Nanobody design against a halobacterial DUF7351 protein

The target is a DUF7351 domain-containing protein from unclassified Halobacteriales, possibly just one domain of it: MTRGPKTLDATCSICDTELSARYEDAIVSVSCENGHDYPRDFLPPKAVTGRTLEEAISIQKRRTLHDCELVRTGVCPACFDDVERRHTVLDVSQASHVLVATCEGCGRVSGAPLGMFLLREPPVVAFYHDHGVDVTETPLWELELVIAEPTVCSEDPLRLSLSIQRDGERLTLVVNTHARLLDSERACVTN

The starting binder is a nanobody (VHH), numbered sequentially along its chain: QVQLVESGGGLVQPGGRLRLSCAASGFIFGLYTMQWYRQSPGTERELVAAINASGDSTDYGDSVKGRFTISRDNAKTTVYLEMNSLKPEDTATYYCSAGFILFTYWGRGTQVTVSS

Predicted structure:
């Protein structure tokens, strides 16, 4: 089954050109005309049958967020056994801090940038809502928190700060290494 | 630094077989969906095969289904493409690709030539 390519009402975060989406051989993908490819991932044909490509991408996002919630609670999204969670830092320029979960039962490794685990937190949902953004309906590549680069705000215990900004207002989050929200603050940005 | 290094390409006769390898480093391999793409001169890249992070789900392009097999060894951080019953139409540069939320990496490619 093949769908697309179809131009999205969105631009590439690297080159600001249009993004297009495609479903091909059980893979959903999003890319720009300059060859910047976003993550490719499996999506069963049943998720696409009778739906638009945009609906299929939304289903994939919702599945990803559901899996993040299970991981945050210590549960494997594949087999529901316990997971061991570790904070690690990737060699990339953005979203480098990742919570990695290894399932004790099936051995599956899963993970996401810390910001992914925070998208459903009430202060985050409220901040985006107040700035006209519905987190539930907005693609992950348009949510600044997903790609936010943490800074260290304390070391014993290790605590990390993530910030996002919209319309002259900043939301700052303090989290531990298991993506547990410890504090949040909203402030007007002044110059 | 992230690296994806393909190997195992070469010249082979129709009906032959090859095994491609892609050695990965610089990232947490078990988080990434791995793919093989191919491209002939004057054409766009096409997806050949894909394998999810855990290795328990795979898919293939229609033109290679039943002839090619993708696999991964997470302990060796390597993805493979077993190519059987090769045809002249399989002649292309084959690229390894890795995908994790918002990030995609590409190898430099390895040439496969199927010629009678």
């Amino acid at each position: 089954m093949t769908r697309g390519p179809k131009t999205l009402d969105a631009t590439c975060s690297i080159c600001d050109t249009e993004l297009s989406a495609r479903y091909e051989d059980a893979i959903v993908s999003v890319s720009c005309e300059n060859g910047h490819d976003y993550p490719r991932d499996f999506l069963p044909p049943k998720a696409v049958t009778g739906r638009t490509l945009e609906e299929a991408i939304s289903i994939q996002k919702r599945r990803t967020l559901h899996d993040c919630e299970l991981v945050r609670t210590g549960v494997c999204p594949a087999c529901f056994d316990d997971v061991e969670r570790r904070h690690t830092v990737l060699d990339v320029s953005q979203a480098s801090h990742v919570l990695v979960a290894t399932c004790e039962g099936c051995g599956r490794v899963s993970g996401a940038p810390l910001g992914m685990f925070l998208l459903r937190e009430p202060p985050v949902v409220a901040f985006y809502h107040d700035h006209g953004v519905d987190v539930t309906e907005t693609p992950l590549w348009e949510l600044e928190l997903v790609i936010a680069e943490p800074t260290v705000c304390s070391e014993d215990p290790l605590r990390l700060s993530l910030s996002i900004q919209r319309d002259g207002e900043r939301l700052t989050l303090v989290v531990n290494t298991h993506a547990r929200l410890l504090d949040s603050e909203r402030a007007c940005v002044t110059n | 630094q992230v690296q994806l290094v393909e190997s195992g390409g070469g010249l082979v006769q129709p009906g032959g077989r090859l095994r491609l390898s892609c050695a990965a480093s610089g990232f947490i391999f078990g988080l990434y969906t791995m793919q093989w793409y191919r491209q002939s001169p004057g054409t766009e890249r096409e997806l050949v095969a894909a394998i999810n992070a855990s290795g328990d789900s795979t898919d293939y392009g229609d033109s290679v289904k039943g002839r090619f097999t993708i696999s991964r060894d997470n302990a060796k951080t390597t993805v493979y493409l077993e190519m059987n019953s090769l045809k002249p139409e399989d002649t292309a540069t084959y690229y390894c690709s890795a995908g994790f939320i918002l990030f995609t990496y590409w190898g430099r490619g390895t040439q496969v030539t199927v010629s009678s």

All structures and changes in binding described here are computed predictions, and none is confirmed by measurement.

Incorporating G26N/F100L is predicted to reduce affinity. In the starting binder, F100 of CDR3 lies against target G111, A112 and P113. Leucine gives up that patch and only grazes target D37 and L90, while N26 in CDR1 makes no lasting contact. The patch probably suits a broad aromatic ring, though the two swaps are not separated. The starting sequence remains the working design.

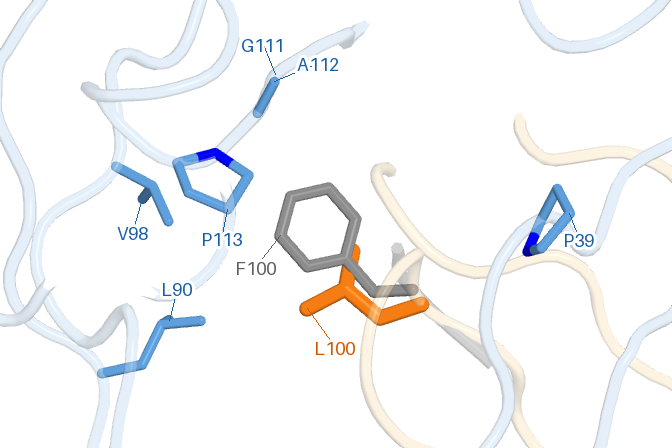
F100L near target L90, G111, A112 and P113, with the old side chain gray, the new one orange and target residues blue. Each close-up shows one of several predicted models, with close polar atoms joined by dashes; a bond that most other predictions lack is treated as absent in the text.

With N52D/S57Y, the binder is expected to hold the target more tightly. Both CDR2 positions face target F42. Serine at 57 hardly reaches it, whereas tyrosine packs against it, plausibly burying more of the hydrophobic ring. D52 touches F42 just as asparagine does, so its contacts reveal no benefit from the charge. Both swaps enter the working design.

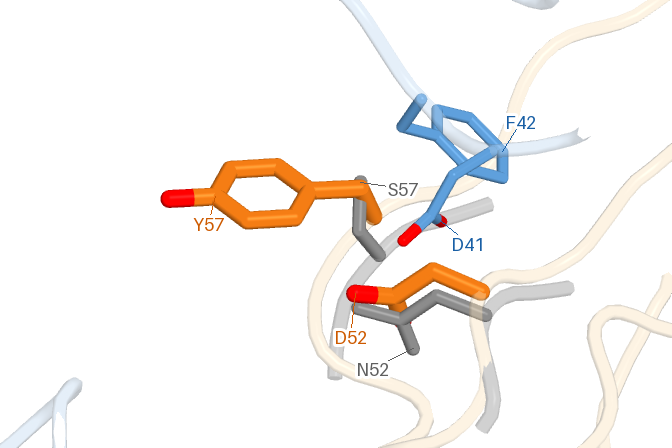
N52D/S57Y beside target D41 and F42.

Due to S54G/G99L/I101S, the modelled interaction is reinforced. In CDR3, L99 packs against target I27 and R40, where glycine offers almost nothing. Position 101 trades contact with target P113 for a hydrogen bond from its backbone to target R40, and G54 in CDR2 largely lets go of target R108. The pose shifts, with binder Q35 and Y37 now hydrogen bonding to target D25 and Q35 releasing R40. Filling the space at 99 is a plausible source of the gain, but no swap is tested alone. All three are carried forward.

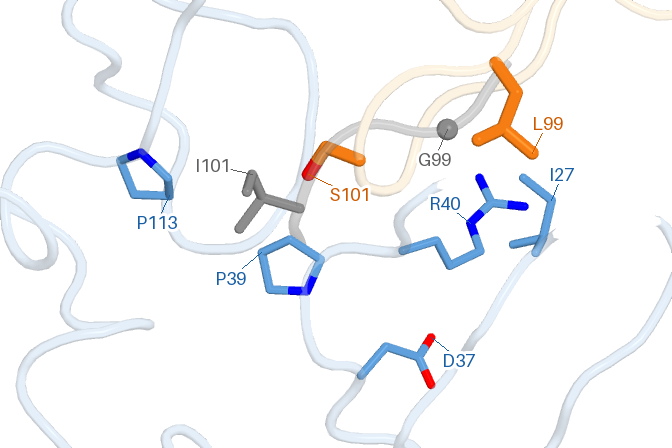
G99L and I101S among target I27, P39, R40 and P113.

With M34S/G54S/Y57S, the binder may well bind less avidly, according to the prediction. S54 regains target R108, and S57 still reaches target F42 and P44, though with much less surface than tyrosine. Binder Q35 loses its hydrogen bond to the target D25 backbone. Position 34 has no steady target contact in either form, but it usually points into a nanobody's core, so serine might weaken the loop's support. The working design stays as it is.

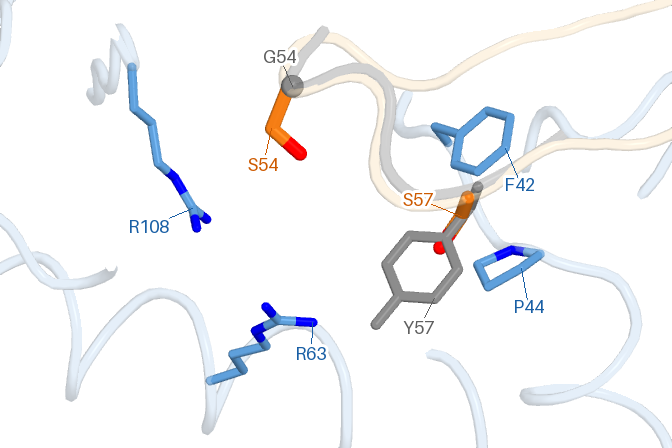
Y57S and G54S with target F42, P44 and R108.

Incorporating I28V/Y57T/S101N is predicted to reduce affinity sharply. The variant yields no reliable complex, so its new contacts are unknown. In the working design, I28 of CDR1 rests on target V100, Y57 covers target F42 and P44, and the S101 backbone bonds to target R40. Shrinking two packing side chains at once may be too costly. None of the swaps is kept.

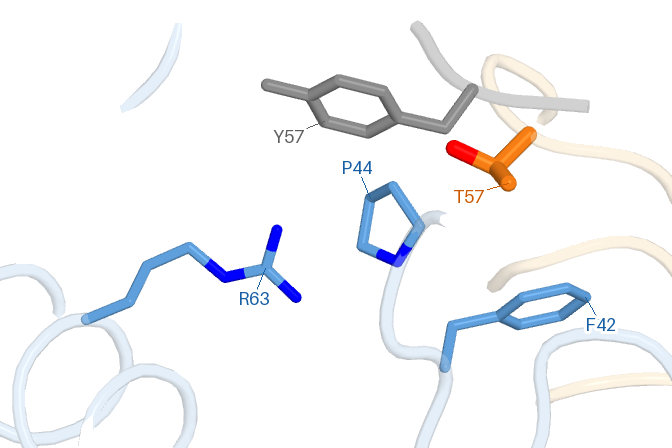
Y57T near target F42, P44 and R63.

For A50L/L102G, the prediction is much looser binding. L50 in CDR2 gains packing on target A26, I27 and F42, but binder Q35 and Y37 lose their hydrogen bonds to target D25, perhaps because the larger residue pushes that edge away. In CDR3, G102 still bonds to target R40 through its backbone but lacks leucine's contacts with target D37 and V92. Glycine may also leave the loop too flexible. The pair is dropped.

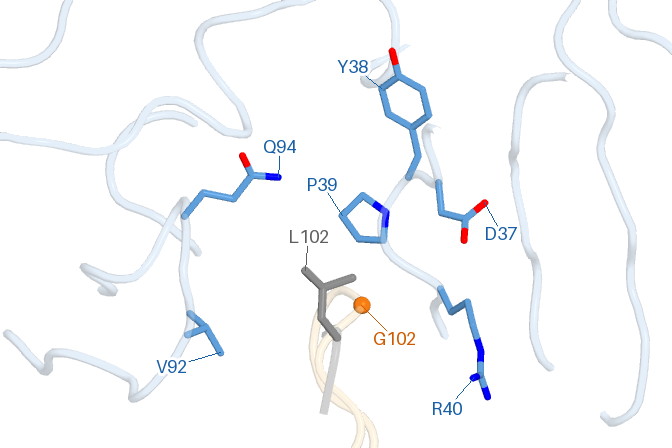
L102G with target D37, Y38, P39, R40 and V92.

Due to A50M/D59Q, the computed interaction is severely undermined, and no dependable pose emerges. In the working design, A50 only brushes target A26 and F42, while D59, also in CDR2, packs on target A26 and P45. Both variants that enlarge residue 50 fare badly, which suggests little room there, although each carries another swap. The working design is unchanged.

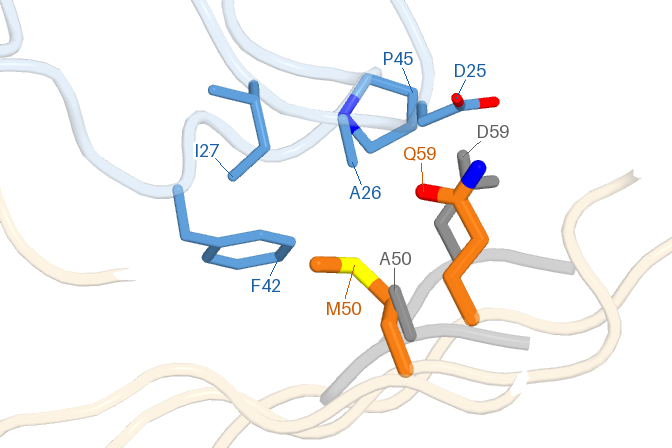
A50M/D59Q near target D25, A26, I27, F42 and P45.

With G30A/S101W, the binder is expected to bind less avidly. A30 in CDR1 makes firmer contact with target V109 than glycine does. W101 spreads over target P39, A112, P113 and M116 and retains the backbone bond to target R40. The contacts do not explain the loss, and they show that touching more of the target need not improve a design. Neither swap is retained.

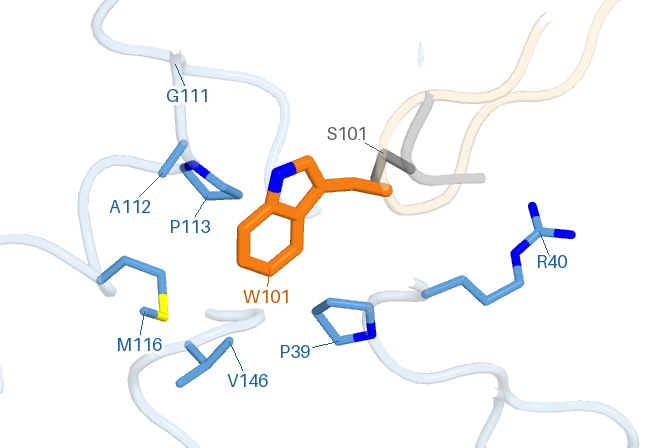
S101W among target P39, R40, A112, P113 and M116.

Incorporating L31I/D52N/S101L is predicted to cut affinity greatly, and the model finds no convincing placement. In the working design, L31 of CDR1 lies on a target strand surface formed by V100, V109 and S110. Isoleucine is just as hydrophobic but branches closer to the backbone and may fit differently. The other swaps remove a charge beside target F42 and add bulk near target R40, so the cause remains open. The variant is set aside.

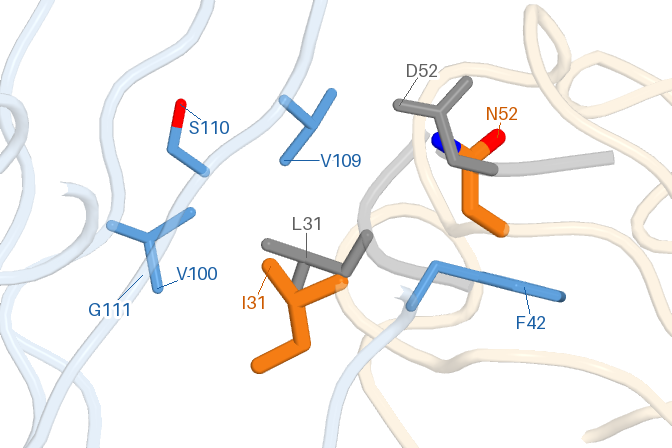
L31I and D52N with target F42, V100, V109 and S110.

For D52N/T104H, modelled binding is far looser. T104 in CDR3 hydrogen bonds to target R40, whereas histidine scarcely reaches it. N52 keeps the contact with target F42. The lost hydrogen bond is the visible explanation, but both variants that restore N52 do very poorly, so the aspartate's charge may matter too. The working design keeps D52 and T104.

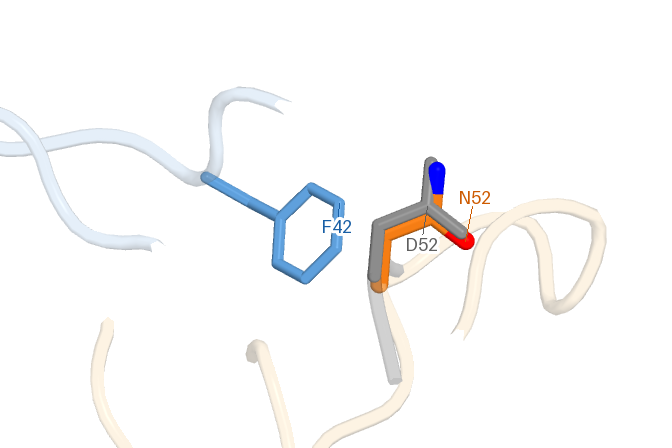
D52N beside target F42.

Due to I28E/D52I/G54E, the predicted interaction is badly undermined, with no trustworthy pose to inspect. The swaps put a charge where binder I28 meets the hydrophobic target V100, remove the aspartate beside target F42, and replace a loop glycine near target R108. Burying glutamate against valine would be costly, and any attraction to nearby arginines apparently fails to rescue the variant. It is not carried forward.

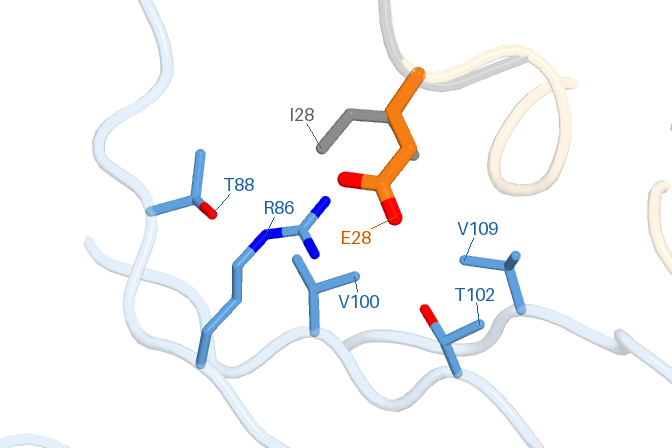
I28E near target R86, T88, V100 and V109, with the variant overlaid on the earlier design's pose.

With Y57S/S101L, the model suggests that the binder may well bind less avidly. S57 keeps target F42 but loses P44. L101 adds packing on target P39 and P113 and preserves the backbone bond to target R40. Every variant that shrinks Y57 does worse, consistent with a need for its ring, and added hydrophobic bulk at 101 again brings no net gain. Both swaps are dropped.

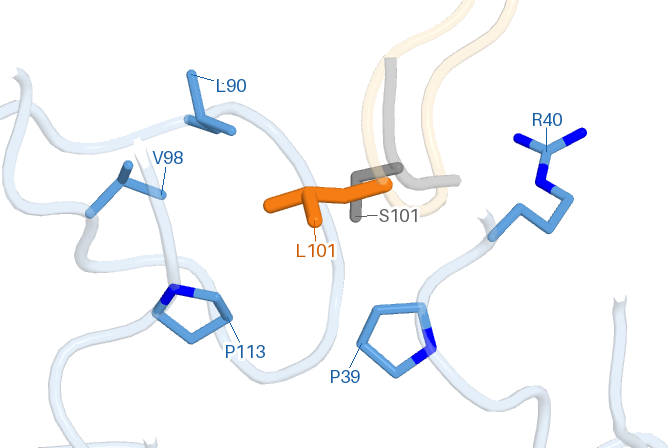
S101L with target P39, R40 and P113.

Incorporating I28Y/S101W is expected to reduce affinity substantially. Y28 still touches target V100 and adds a hydrogen bond to target R86. W101 covers target P39, A112, P113, M116 and V146, but this time its backbone bond to target R40 is gone. That loss, or a poor fit of tyrosine at 28, could explain why the drop exceeds that of G30A/S101W. The working design stands.

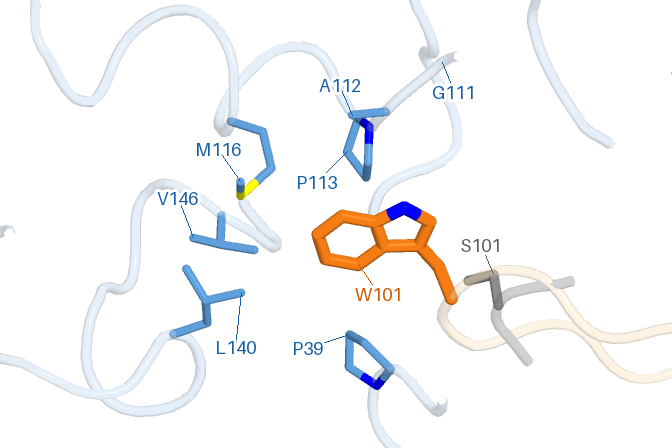
S101W among target P39, A112, P113, M116 and V146.

For A53S/F103S, the prediction is tighter binding. S53 in CDR2 just reaches target V109, where alanine has no steady contact. In CDR3, serine gives up the packing of F103 on target V92 and only skims target R40, L90 and V92. The gains appear elsewhere, as binder I28 adds target R86 and T88 and binder F100 adds target V98. Removing the ring may let the neighboring loops settle closer, though neither swap is isolated. Both join the working design.

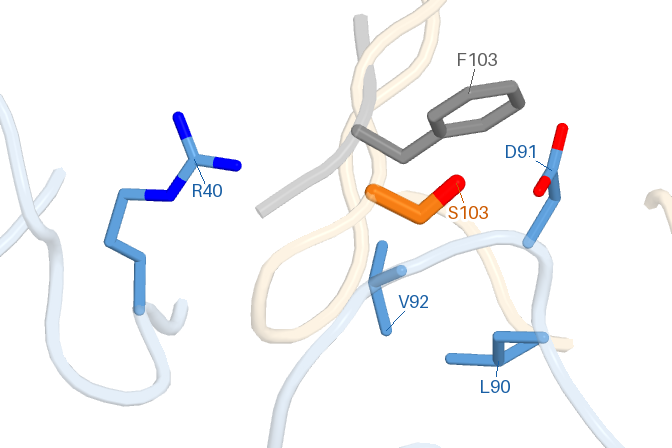
F103S near target R40, L90, D91 and V92.

With S101T/S103D, the computed interaction is essentially undisturbed. Like serine, T101 packs on target P39 and bonds through its backbone to target R40, and it also reaches target P113. D103 rests against target V92. Both CDR3 positions seem to tolerate these small polar alternatives, but with no clear gain the working design keeps its serines.

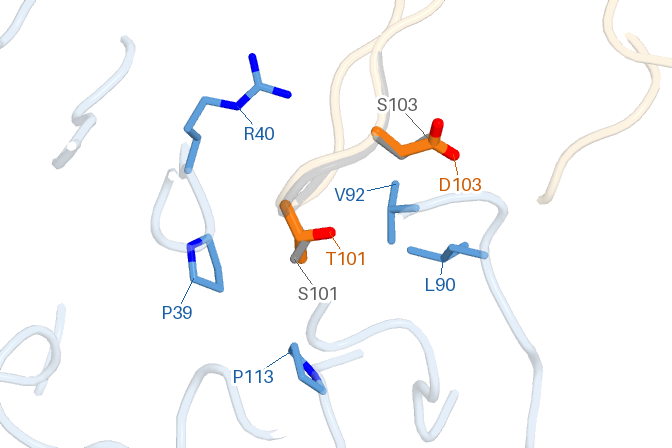
S101T/S103D with target P39, R40, V92 and P113.

With G30R/L31F/L102F, the binder may well bind far less avidly, and the prediction gives no credible pose. In the working design, G30 sits near target V109, L31 fits against target V100, V109 and S110, and L102 nestles among target D37, Y38, P39, V92 and Q94. All three replacements are larger, so crowding is a reasonable guess. None is adopted.

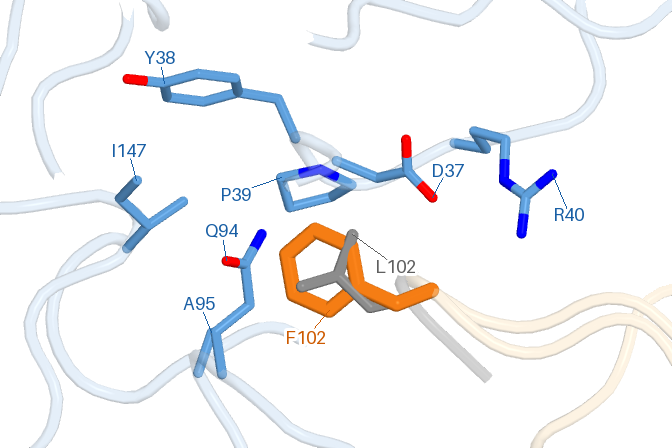
L102F among target D37, Y38, P39, R40 and Q94.

The best design overall carries N52D/A53S/S54G/S57Y/G99L/I101S/F103S. It has a confidently modelled interface and is predicted to bind far better than the start.

Its sequence is: QVQLVESGGGLVQPGGRLRLSCAASGFIFGLYTMQWYRQSPGTERELVAAIDSGGDYTDYGDSVKGRFTISRDNAKTTVYLEMNSLKPEDTATYYCSALFSLSTYWGRGTQVTVSS

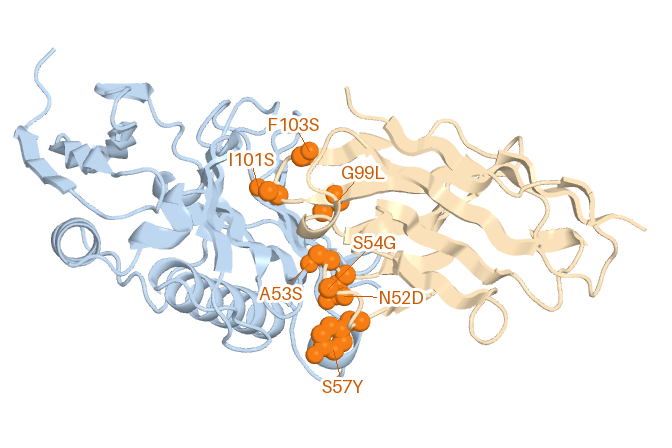
The final complex, with the target pale blue, the binder pale orange and side chains that differ from the start as orange spheres.

The predictions favor a binder whose CDR3 gathers around target R40, with leucine at 99 packing on it and on target I27, the backbone at 101 and 102 hydrogen bonding to it, and threonine at 104 adding another bond. Small polar residues suit binder positions 101 and 103. Binder 102 does best as leucine against the target's D37 to P39 stretch, and binder 100 as phenylalanine against target L90, V98 and G111.

In CDR1, the models favor the mid-sized aliphatic residues I28 and L31 on the target strands around V100. In CDR2, they favor tyrosine at 57 over target F42 and P44, aspartate at 52 and a small residue at 50. The final model also has a salt bridge from binder D56 to target R108 and hydrogen bonds from binder Q35 and Y37 to target D25, although those binder positions are never varied.

The predictions argue against bulk at binder positions 50 and 101, shrinking Y57 or F100, and replacing I28, L31, D52, L102 or T104 with the residues tried. Because the swaps always come in groups, each preference is an inference. Extra contacts alone are a poor guide here, and the better designs keep the hydrogen bonds to target R40 and D25 intact.